Scientist: The target is a PhiH1 repressor-like protein from Halobacteria, and the site is a largely acidic surface of helices and adjoining loops. The binder is an antibody Fv.

Target sequence: MMLLQLPTDRLILEELQDGRNLGANIADEIDRHKKTATKRLNQLEDYGLVRNIGRGVYEITPRGEIALAHIDEYDRESDQLEALIESEIESTE

Starting Fv: VH: QVQLVQSGSEVKKPGASVKVSCKASGYKFTHGKLSWVRQAPGQGLEWMGWIRPALGKAKYGNNLQGRVTVTTDTSTATAYMEVRSLTSDDTAVYYCARLGPSFLELARDVWGQGTLVTVSS VL: DVVMTQSPLSLPVTLGQPASISCRSSQSLLHGNGNRYLNWFQQRPGQSPRRLIYKVSNRDSGVPDRFSGSGSGTTFTLKISRVEAEDVGIYYCMQRLNGLITFGQGTKVEIK

The two are predicted to dock like this:
């Protein structure tokens, strides 16, 4: 089950939709400490929403794009967002 | 339904400033970015900048040389765009727009109705 | 800055005939996730713009299938297979790579 930390996780995904970026730069852009942003980036990678492509550089995945598109439907007591992601991924391949 | 409703048209003299409001409804105002786009008569669209209301952080296009300030009031779900030191070249229709992520198919982009600002001596 | 250059800027067309609009970017629009964030917008006379196509070739909901988008390298094309009277307006390509947004100059489509 995905346990998102909002708004931080949403802000990370929003920042990455504009291109790959260093975790430190993401932290600066979203007004978070590097340690906080890195912890969330690692968690988002475990959920498959972002990808570390080496040397602390991250990018949003197609699953991350779908998650961001539906982020308002996130409910920590439900797997509704996970189900929406799986459904939309399957319809695109 | 998501709506962006802008303040009315304005007539200004060169050297003055103008502040256009954009009231949002139908979505969480603190989510995503809100852009400002202008269109001079007979001309194309020109992106002026966006603001991320959750942080109060803005990013601006290079074409307005620091004369533009975008702000928000989250308690009223309203964005504001101010252009200072107006010239006749600033005569345009000004739009606020929720353009969303470029990959978003489920929610349409939403534009305000536009605000005509006329700068004349 | 990424410069978007549209061609043609004026496109008179005959009803029922195809129309094609080109947009060229000054640099690659490829995102690290493999997507290209190139969108097409339509602005009908007297109206606000609206998105027609996102990510090069995906039609937004409610956009007729006579509209299609394609692209290779830095060149992108919007096609209208059979122009209808309601298709009159100005069409813009747009990119948003690296947090900045750039529109093309616009292509005015009108019925001749």
């Amino acid at each position: 089950m995905m346990l998102l930390q909002l708004p931080t996780d949403r802000l990370i995904l929003e920042e990455l939709q504009d291109g790959r970026n260093l975790g430190a730069n993401i932290a600066d852009e979203i007004d978070r400490h590097k340690k906080t942003a890195t912890k969330r980036l690692n968690q988002l990678e475990d959920y498959g929403l972002v990808r570390n492509i080496g040397r602390g550089v991250y990018e949003i995945t197609p699953r991350g794009e779908i998650a961001l598109a539906h982020i308002d439907e996130y409910d920590r007591e439900s797997d509704q967002l996970e189900a929406l992601i799986e459904s939309e991924i399957e319809s695109t391949e | 339904q998501v709506q962006l409703v802008q303040s009315g048209s304005e007539v200004k003299k060169p050297g003055a400033s103008v502040k256009v409001s954009c009231k949002a409804s139908g979505y969480k105002f603190t989510h995503g970015k809100l852009s400002w786009v202008r269109q001079a008569p007979g001309q194309g669209l020109e992106w002026m900048g966006w603001i991320r209301p959750a942080l109060g952080k803005a990013k601006y296009g290079n074409n307005l040389q620091g004369r533009v300030t975008v702000t928000t009031d989250t308690s009223t779900a309203t964005a504001y765009m101010e252009v200072r030191s107006l010239t006749s070249d600033d005569t345009a229709v000004y739009y606020c727009a929720r353009l969303g992520p470029s990959f978003l198919e489920l929610a349409r982009d939403v534009w305000g109705q536009g605000t005509l600002v006329t700068v004349s001596s | 800055d990424v410069v978007m250059t549209q061609s043609p800027l004026s496109l008179p067309v005959t009803l029922g005939q195809p129309a094609s609009i080109s947009c060229r970017s000054s640099q690659s629009l490829l995102h690290g996730n493999g997507n290209r964030y190139l969108n097409w917008f339509q602005q009908r006379p007297g109206q606000s713009p609206r998105r027609l196509i996102y990510k090069v070739s995906n039609r937004d909901s409610g956009v007729p299938d006579r509209f299609s988008g394609s692209g290779s390298g830095t060149t992108f094309t919007l096609k209208i297979s059979r122009v209808e009277a309601e298709d009159v307006g100005i069409y813009y390509c747009m990119q948003r790579l690296n947090g900045l947004i750039t529109f093309g100059q616009g292509t005015k489509v009108e019925i001749k």

How do they meet?

Colleague: Every structure and binding verdict here is a prediction from a modeled interface, not a measurement. Numbering runs sequentially along each chain. Binder residues carry VH or VL, and the rest are the target's.

VH K33, VH R52 and VH K57 form salt bridges with target acids, CDR-H3 rests against Q17 and the helix around A69, and several VL side chains converge on E65. This Fv is our initial template, meaning the best design so far.

Scientist: Are VH T30→G, VH G32→E and VH F103→M likely to hurt the interaction?

Colleague: Yes, predicted binding is far worse. In the template, the backbones of VH T30 and VH G32 hydrogen-bond to R10 and E14, while VH F103 lies against Q17, E65 and L68. The mutant cannot be placed reliably, so repulsion between the new glutamate and E14 is only one possible cause.

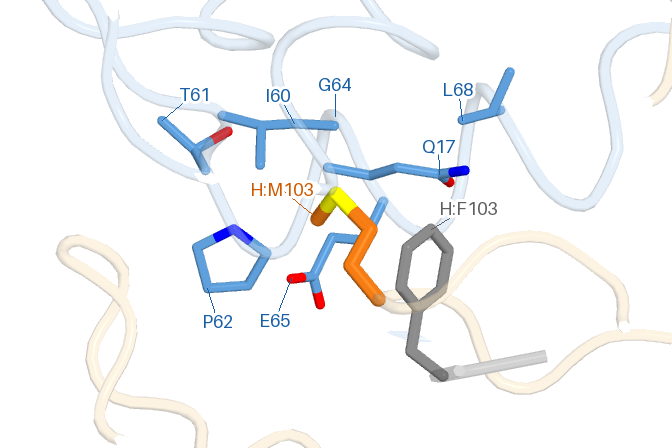
VH F103→M is overlaid on the template's pose near target Q17, E65 and L68, with the old side chain gray, the new one orange and target residues blue. The close-ups each come from a single predicted structure, whose polar contacts are dashed; the text counts only contacts that most of the models share.

Scientist: Is the binder improved by VH A54→E, VH P101→N and VL L30→A?

Colleague: It appears so in the model, and this becomes the template. VH A54 only grazes L11, whereas glutamate forms a salt bridge with R10, despite lying near acidic E14. VH N101 touches Q17 less than proline does, and VL position 30 has no stable contact either way.

The pose shifts, adding salt bridges from VH K33 to E15 and VH K59 to E29, though VH T30 loses its bond to R10. Better charge pairing plausibly helps, but no mutation is tested alone.

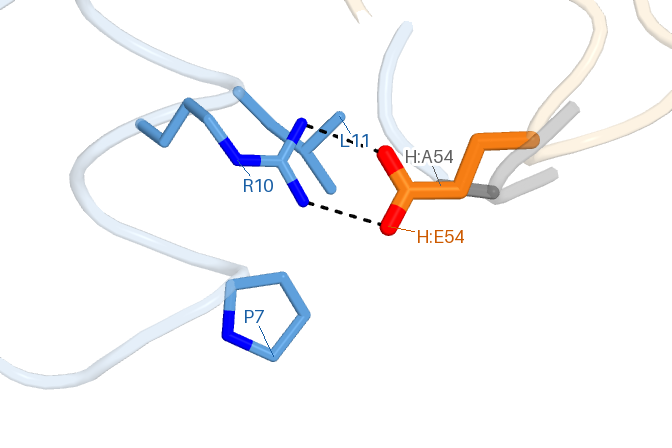
VH A54→E is shown with target P7, R10 and L11.

Scientist: Do VL G32→S and VL N98→Q improve affinity?

Colleague: Yes, predicted affinity improves, and both are carried forward. VL G32 skims E59, but neither new residue holds a target contact, and some packing elsewhere disappears. The contacts don't explain this gain.

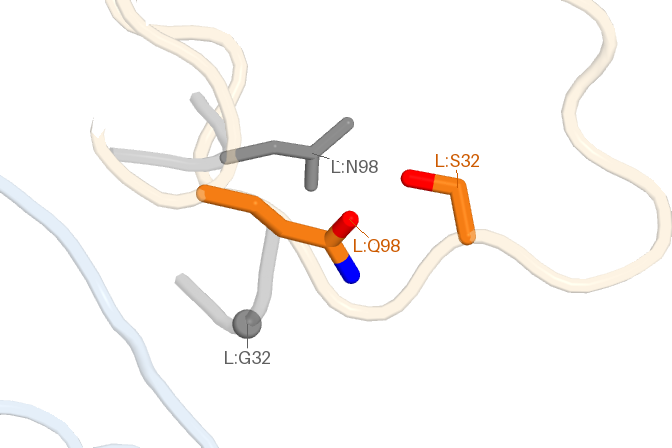
VL G32→S and VL N98→Q are shown with the old binder overlaid on the new pose and no target residue near enough to draw.

Scientist: Would VH K28→P and VH R52→F weaken binding?

Colleague: Yes, a large loss is predicted, with no dependable pose. In the template, VH K28 leans on D72, and VH R52 in CDR-H2 lies against L11 while pairing with both E14 and E15. Phenylalanine cannot replace those salt bridges, and proline may also distort CDR-H1.

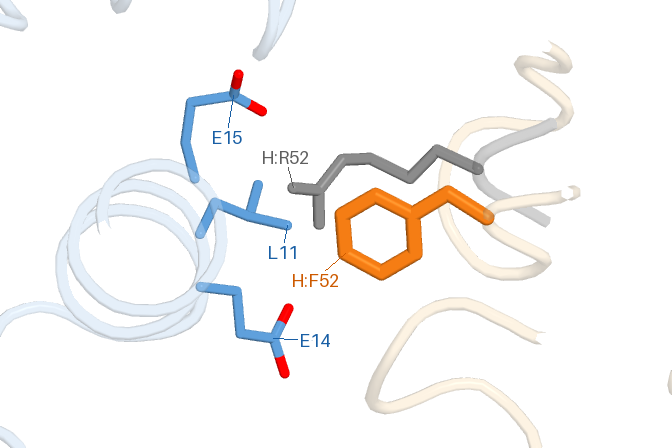
VH R52→F is shown with target L11, E14 and E15.

Scientist: Is the design better with VH W50→G, VH R52→I and VH L106→D?

Colleague: It appears not; modeled binding worsens. Isoleucine only brushes L11, E15 and E29, giving up arginine's salt bridges. Glycine loses tryptophan's faint touch on E29, and aspartate loses leucine's packing against A69. New contacts from VH T30 and VH E54 apparently fail to compensate.

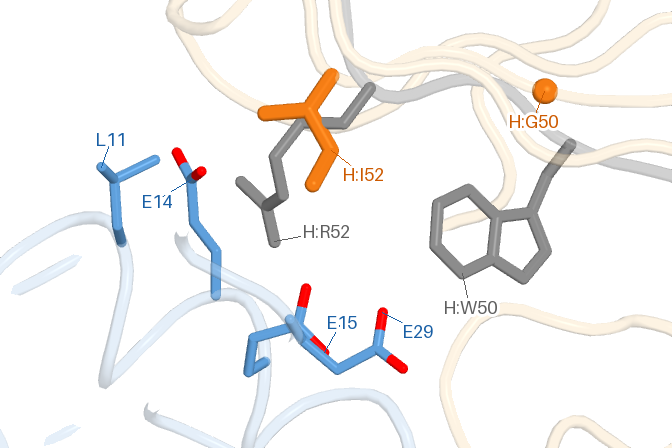
VH R52→I and VH W50→G are shown with target L11, E14, E15 and E29.

Scientist: Does affinity rise with VH H31→L and VH K57→R?

Colleague: No, computed affinity drops sharply. VH H31 hydrogen-bonds to R10 and D72, which leucine's side chain cannot do. VH K57 bonds to the D28 backbone and pairs with D31, while arginine hardly reaches either in the shifted pose. Keeping the charge does not guarantee keeping the contacts, though either mutation could be responsible.

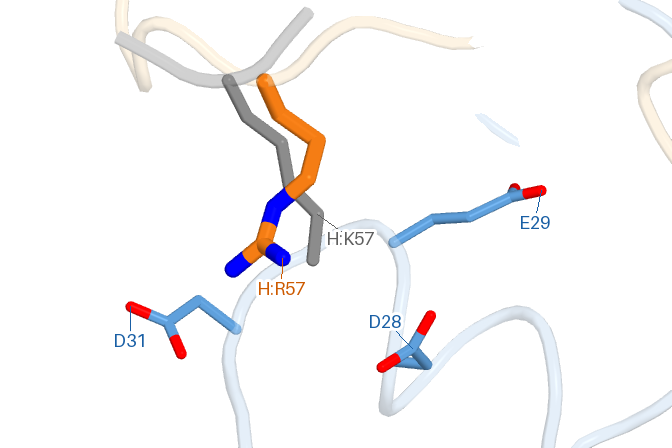
VH K57→R is shown with target D28, E29 and D31.

Scientist: Are VH K33→I, VH L55→F and VH N101→S likely to do harm?

Colleague: Yes, the prediction is much worse, and the binding pose is uncertain. Isoleucine removes the charge that pairs VH K33 with E15 and D18. Phenylalanine may fit poorly where VH L55 meets I30. VH N101 has only glancing contacts with Q17 and D18 to lose.

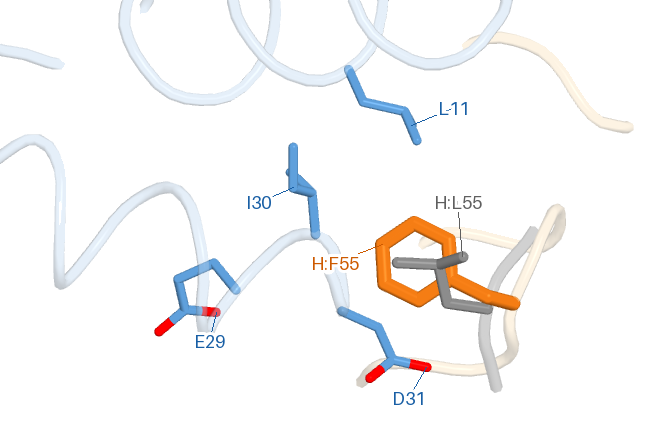
VH L55→F is shown with target L11, E29, I30 and D31.

Scientist: Do VH K33→Y and VL K55→R make a better binder?

Colleague: Apparently not; predicted binding is far weaker. Tyrosine rests on E14 and bonds to its backbone, but forfeits the salt bridges to E15 and D18. VL R55 loses lysine's bridge to E65, and as the pose moves, VH K59 parts from E29. Those lost charge pairs probably outweigh the new packing.

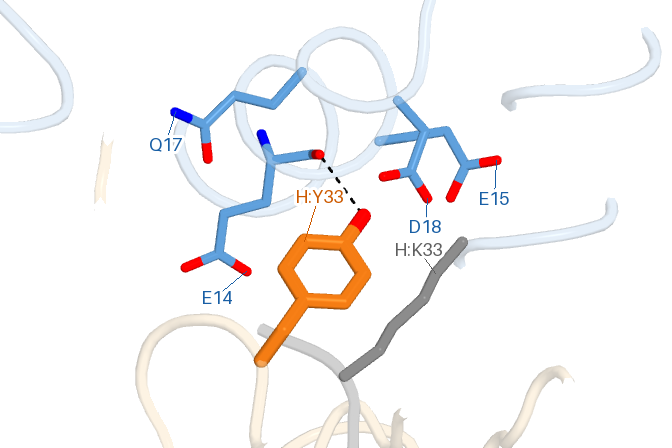
VH K33→Y is shown with target E14, E15, Q17 and D18.

Scientist: Is affinity improved by VH G32→V and VH E54→D?

Colleague: No, expected affinity falls steeply, and no trustworthy pose emerges. The VH G32 backbone bonds to E14, so a branched side chain may crowd that close approach. Aspartate is shorter than VH E54 and might struggle to reach its partner, R10.

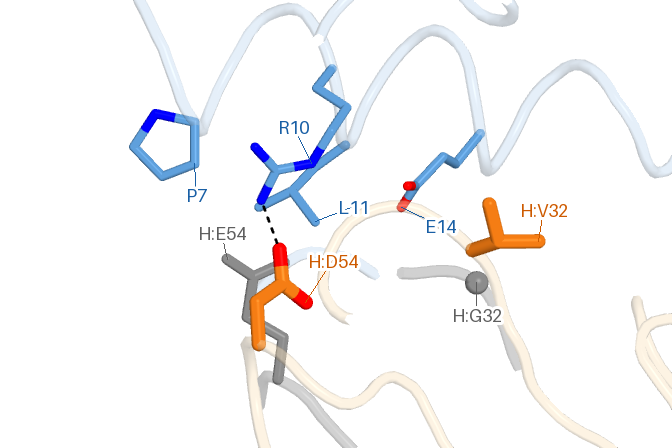
VH E54→D and VH G32→V are shown with target P7, R10, L11 and E14.

Scientist: Would VH G32→R, VH L55→Y and VH L104→I hurt the interaction?

Colleague: Yes, they are predicted to hurt it badly. The original residues contact E14, I30 and E65, respectively, and the mutant has no reliable placement. Acidic, hydrophobic and basic replacements of VH G32 all accompany this result, suggesting a need for glycine's size or flexibility, although each comes with other mutations.

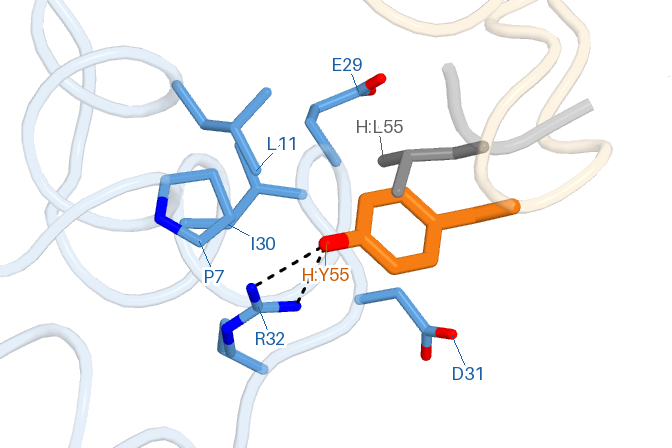
VH L55→Y is shown with target L11, E29, I30 and D31.

Scientist: Is the binder improved by VH R52→D and VH L104→M?

Colleague: It appears not; computed binding worsens greatly. Aspartate puts a negative charge beside E14, where arginine pairs with two acids. Methionine meets A69 instead of E65. The pose shifts, breaking the links from VH H31 to R10, VH G32 to E14 and VH K33 to D18. Charge reversal is the likelier cause.

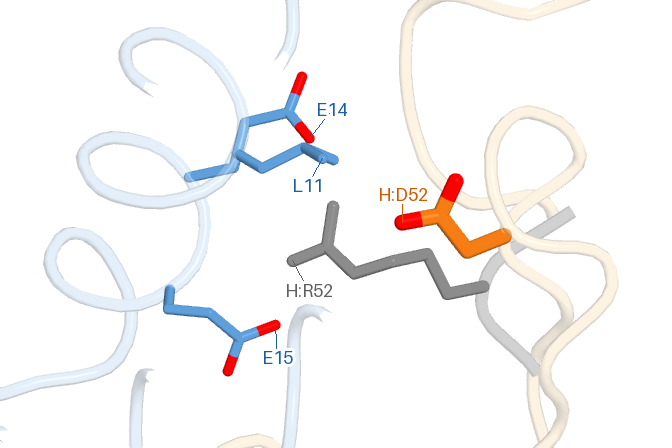
VH R52→D is shown with target L11, E14 and E15.

Scientist: Do VH K59→R and VH L104→I raise affinity?

Colleague: No, predicted affinity is about steady, so the template stays. Arginine preserves the salt bridge to E29, suggesting that either positive side chain serves here. Isoleucine trades packing against E65 for I66 and A69, while VH L106 loses A69.

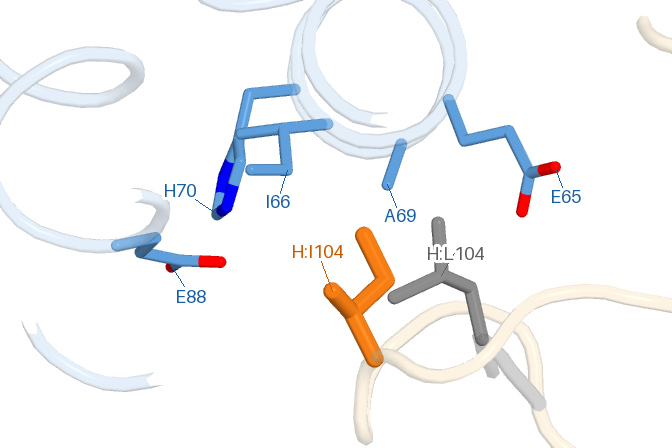
VH L104→I is shown with target E65, I66 and A69.

Scientist: Are VH L106→F and VL N35→Q likely to weaken binding?

Colleague: No, modeled binding stays much the same, and neither is kept. Phenylalanine sits against A69 as leucine does, with no new partner for its larger ring. Glutamine gives up only the faint contacts VL N35 has with D18, G19 and R20.

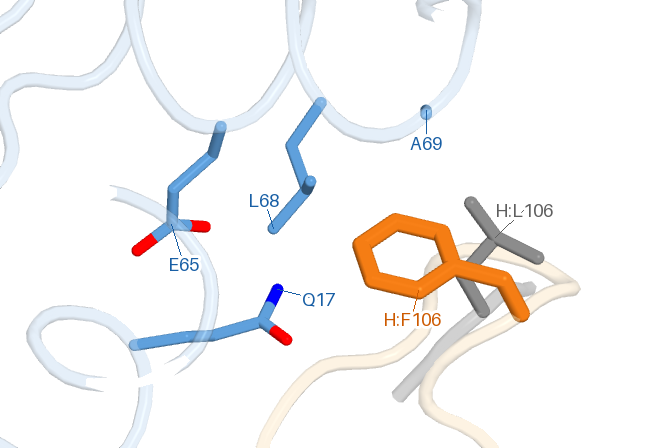
VH L106→F is shown with target Q17, E65, L68 and A69.

Scientist: Is the design better with VH N101→D and VL G34→E?

Colleague: It seems not; predicted binding worsens. Aspartate still only grazes Q17, while VL position 34 goes from brushing R20 to placing an acid near E59. CDR-H3 also loses contacts with E65 and A69. Extra negative charge probably suits this acidic neighborhood poorly.

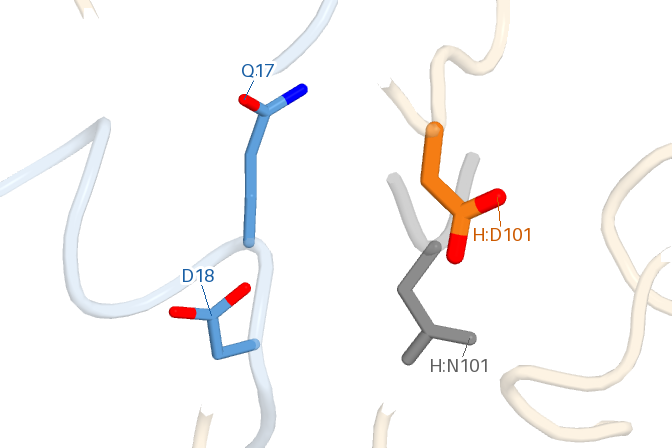
VH N101→D is shown with target Q17 and D18.

Scientist: Does affinity improve with VH L104→I and VL N33→Y?

Colleague: Yes, computed affinity improves, making this the template. VL N33 in CDR-L1 rests only on L22. Tyrosine spreads across R20, N21, L22 and V57, hydrogen-bonds to N25, and bonds through its backbone to R20. Nearby VL N35 gains a bond to the R20 backbone.

VH I104 loses leucine's contact with E65 and holds no other. Since it also appears in a neutral design, tyrosine is the likelier contributor, its ring and hydroxyl suiting a partly hydrophobic, partly polar patch.

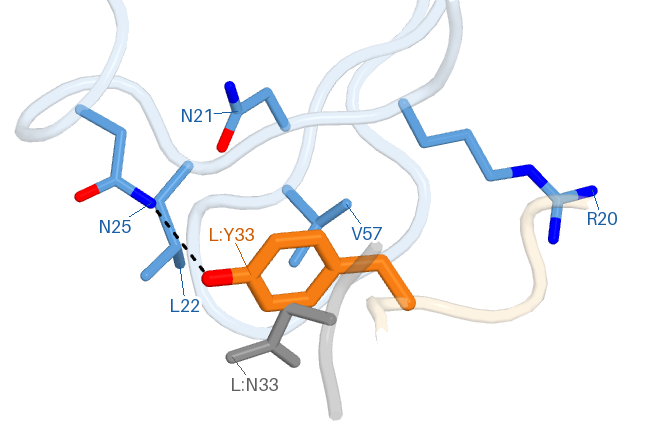
VL N33→Y is shown with target R20, N21, L22, N25 and V57.

Scientist: Would VH L106→Y and VL R96→A hurt the interaction?

Colleague: Yes, predicted binding is much poorer. Alanine removes the salt bridge and packing between VL R96 and D18. Tyrosine only skims A69 and H70, where leucine sits against A69. The pose shifts, and VH G32 and VL Y33 lose their bonds to E14 and R20. Phenylalanine's tolerance at VH position 106 points toward the lost arginine, though the added hydroxyl could matter too.

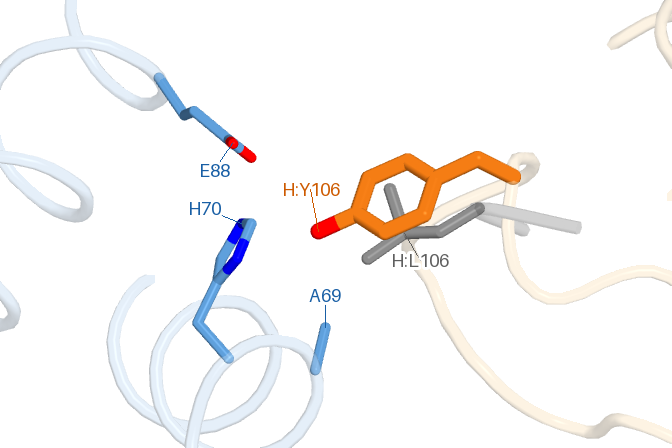
VH L106→Y is shown near target A69, H70 and E88, with the old binder overlaid on the new pose.

Scientist: Which design is best overall?

Colleague: The one carrying VH A54→E, VH P101→N, VH L104→I, VL L30→A, VL G32→S, VL N33→Y and VL N98→Q. It is predicted to bind far better than the starting Fv, with a confidently modeled interface.

Its sequence: VH: QVQLVQSGSEVKKPGASVKVSCKASGYKFTHGKLSWVRQAPGQGLEWMGWIRPELGKAKYGNNLQGRVTVTTDTSTATAYMEVRSLTSDDTAVYYCARLGNSFIELARDVWGQGTLVTVSS VL: DVVMTQSPLSLPVTLGQPASISCRSSQSLAHSYGNRYLNWFQQRPGQSPRRLIYKVSNRDSGVPDRFSGSGSGTTFTLKISRVEAEDVGIYYCMQRLQGLITFGQGTKVEIK

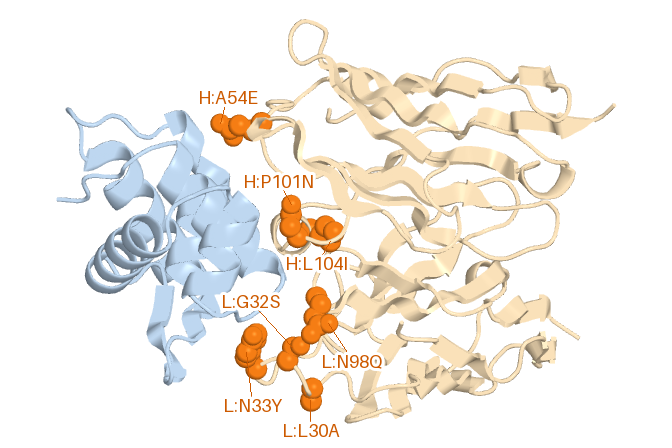
The whole final complex is shown with the target pale blue, the binder pale orange and side chains that differ from the start as orange spheres.

Scientist: What does this target want from a binder?

Colleague: The predictions favor positive side chains facing its acids: VH K33 at E15, VH R52 at E14 and E15, VH K57 at D31, lysine or arginine at VH position 59 for E29, and VL R96 at D18. An acid fits where it has a positive partner, as VH E54 does in R10.

They also favor glycine at VH position 32 against E14, hydrogen-bonding VH H31 for R10 and D72, and hydrophobic packing from VH L55 on I30 and leucine or phenylalanine at VH position 106 on A69. VL Y33 supplies a polar aromatic for the patch around L22.

Because the mutations come in groups, these preferences are inferences. The predictions argue against removing the salt-bridging positive charges, putting acids beside target acids without a positive partner, and enlarging VH G32 or VH L55.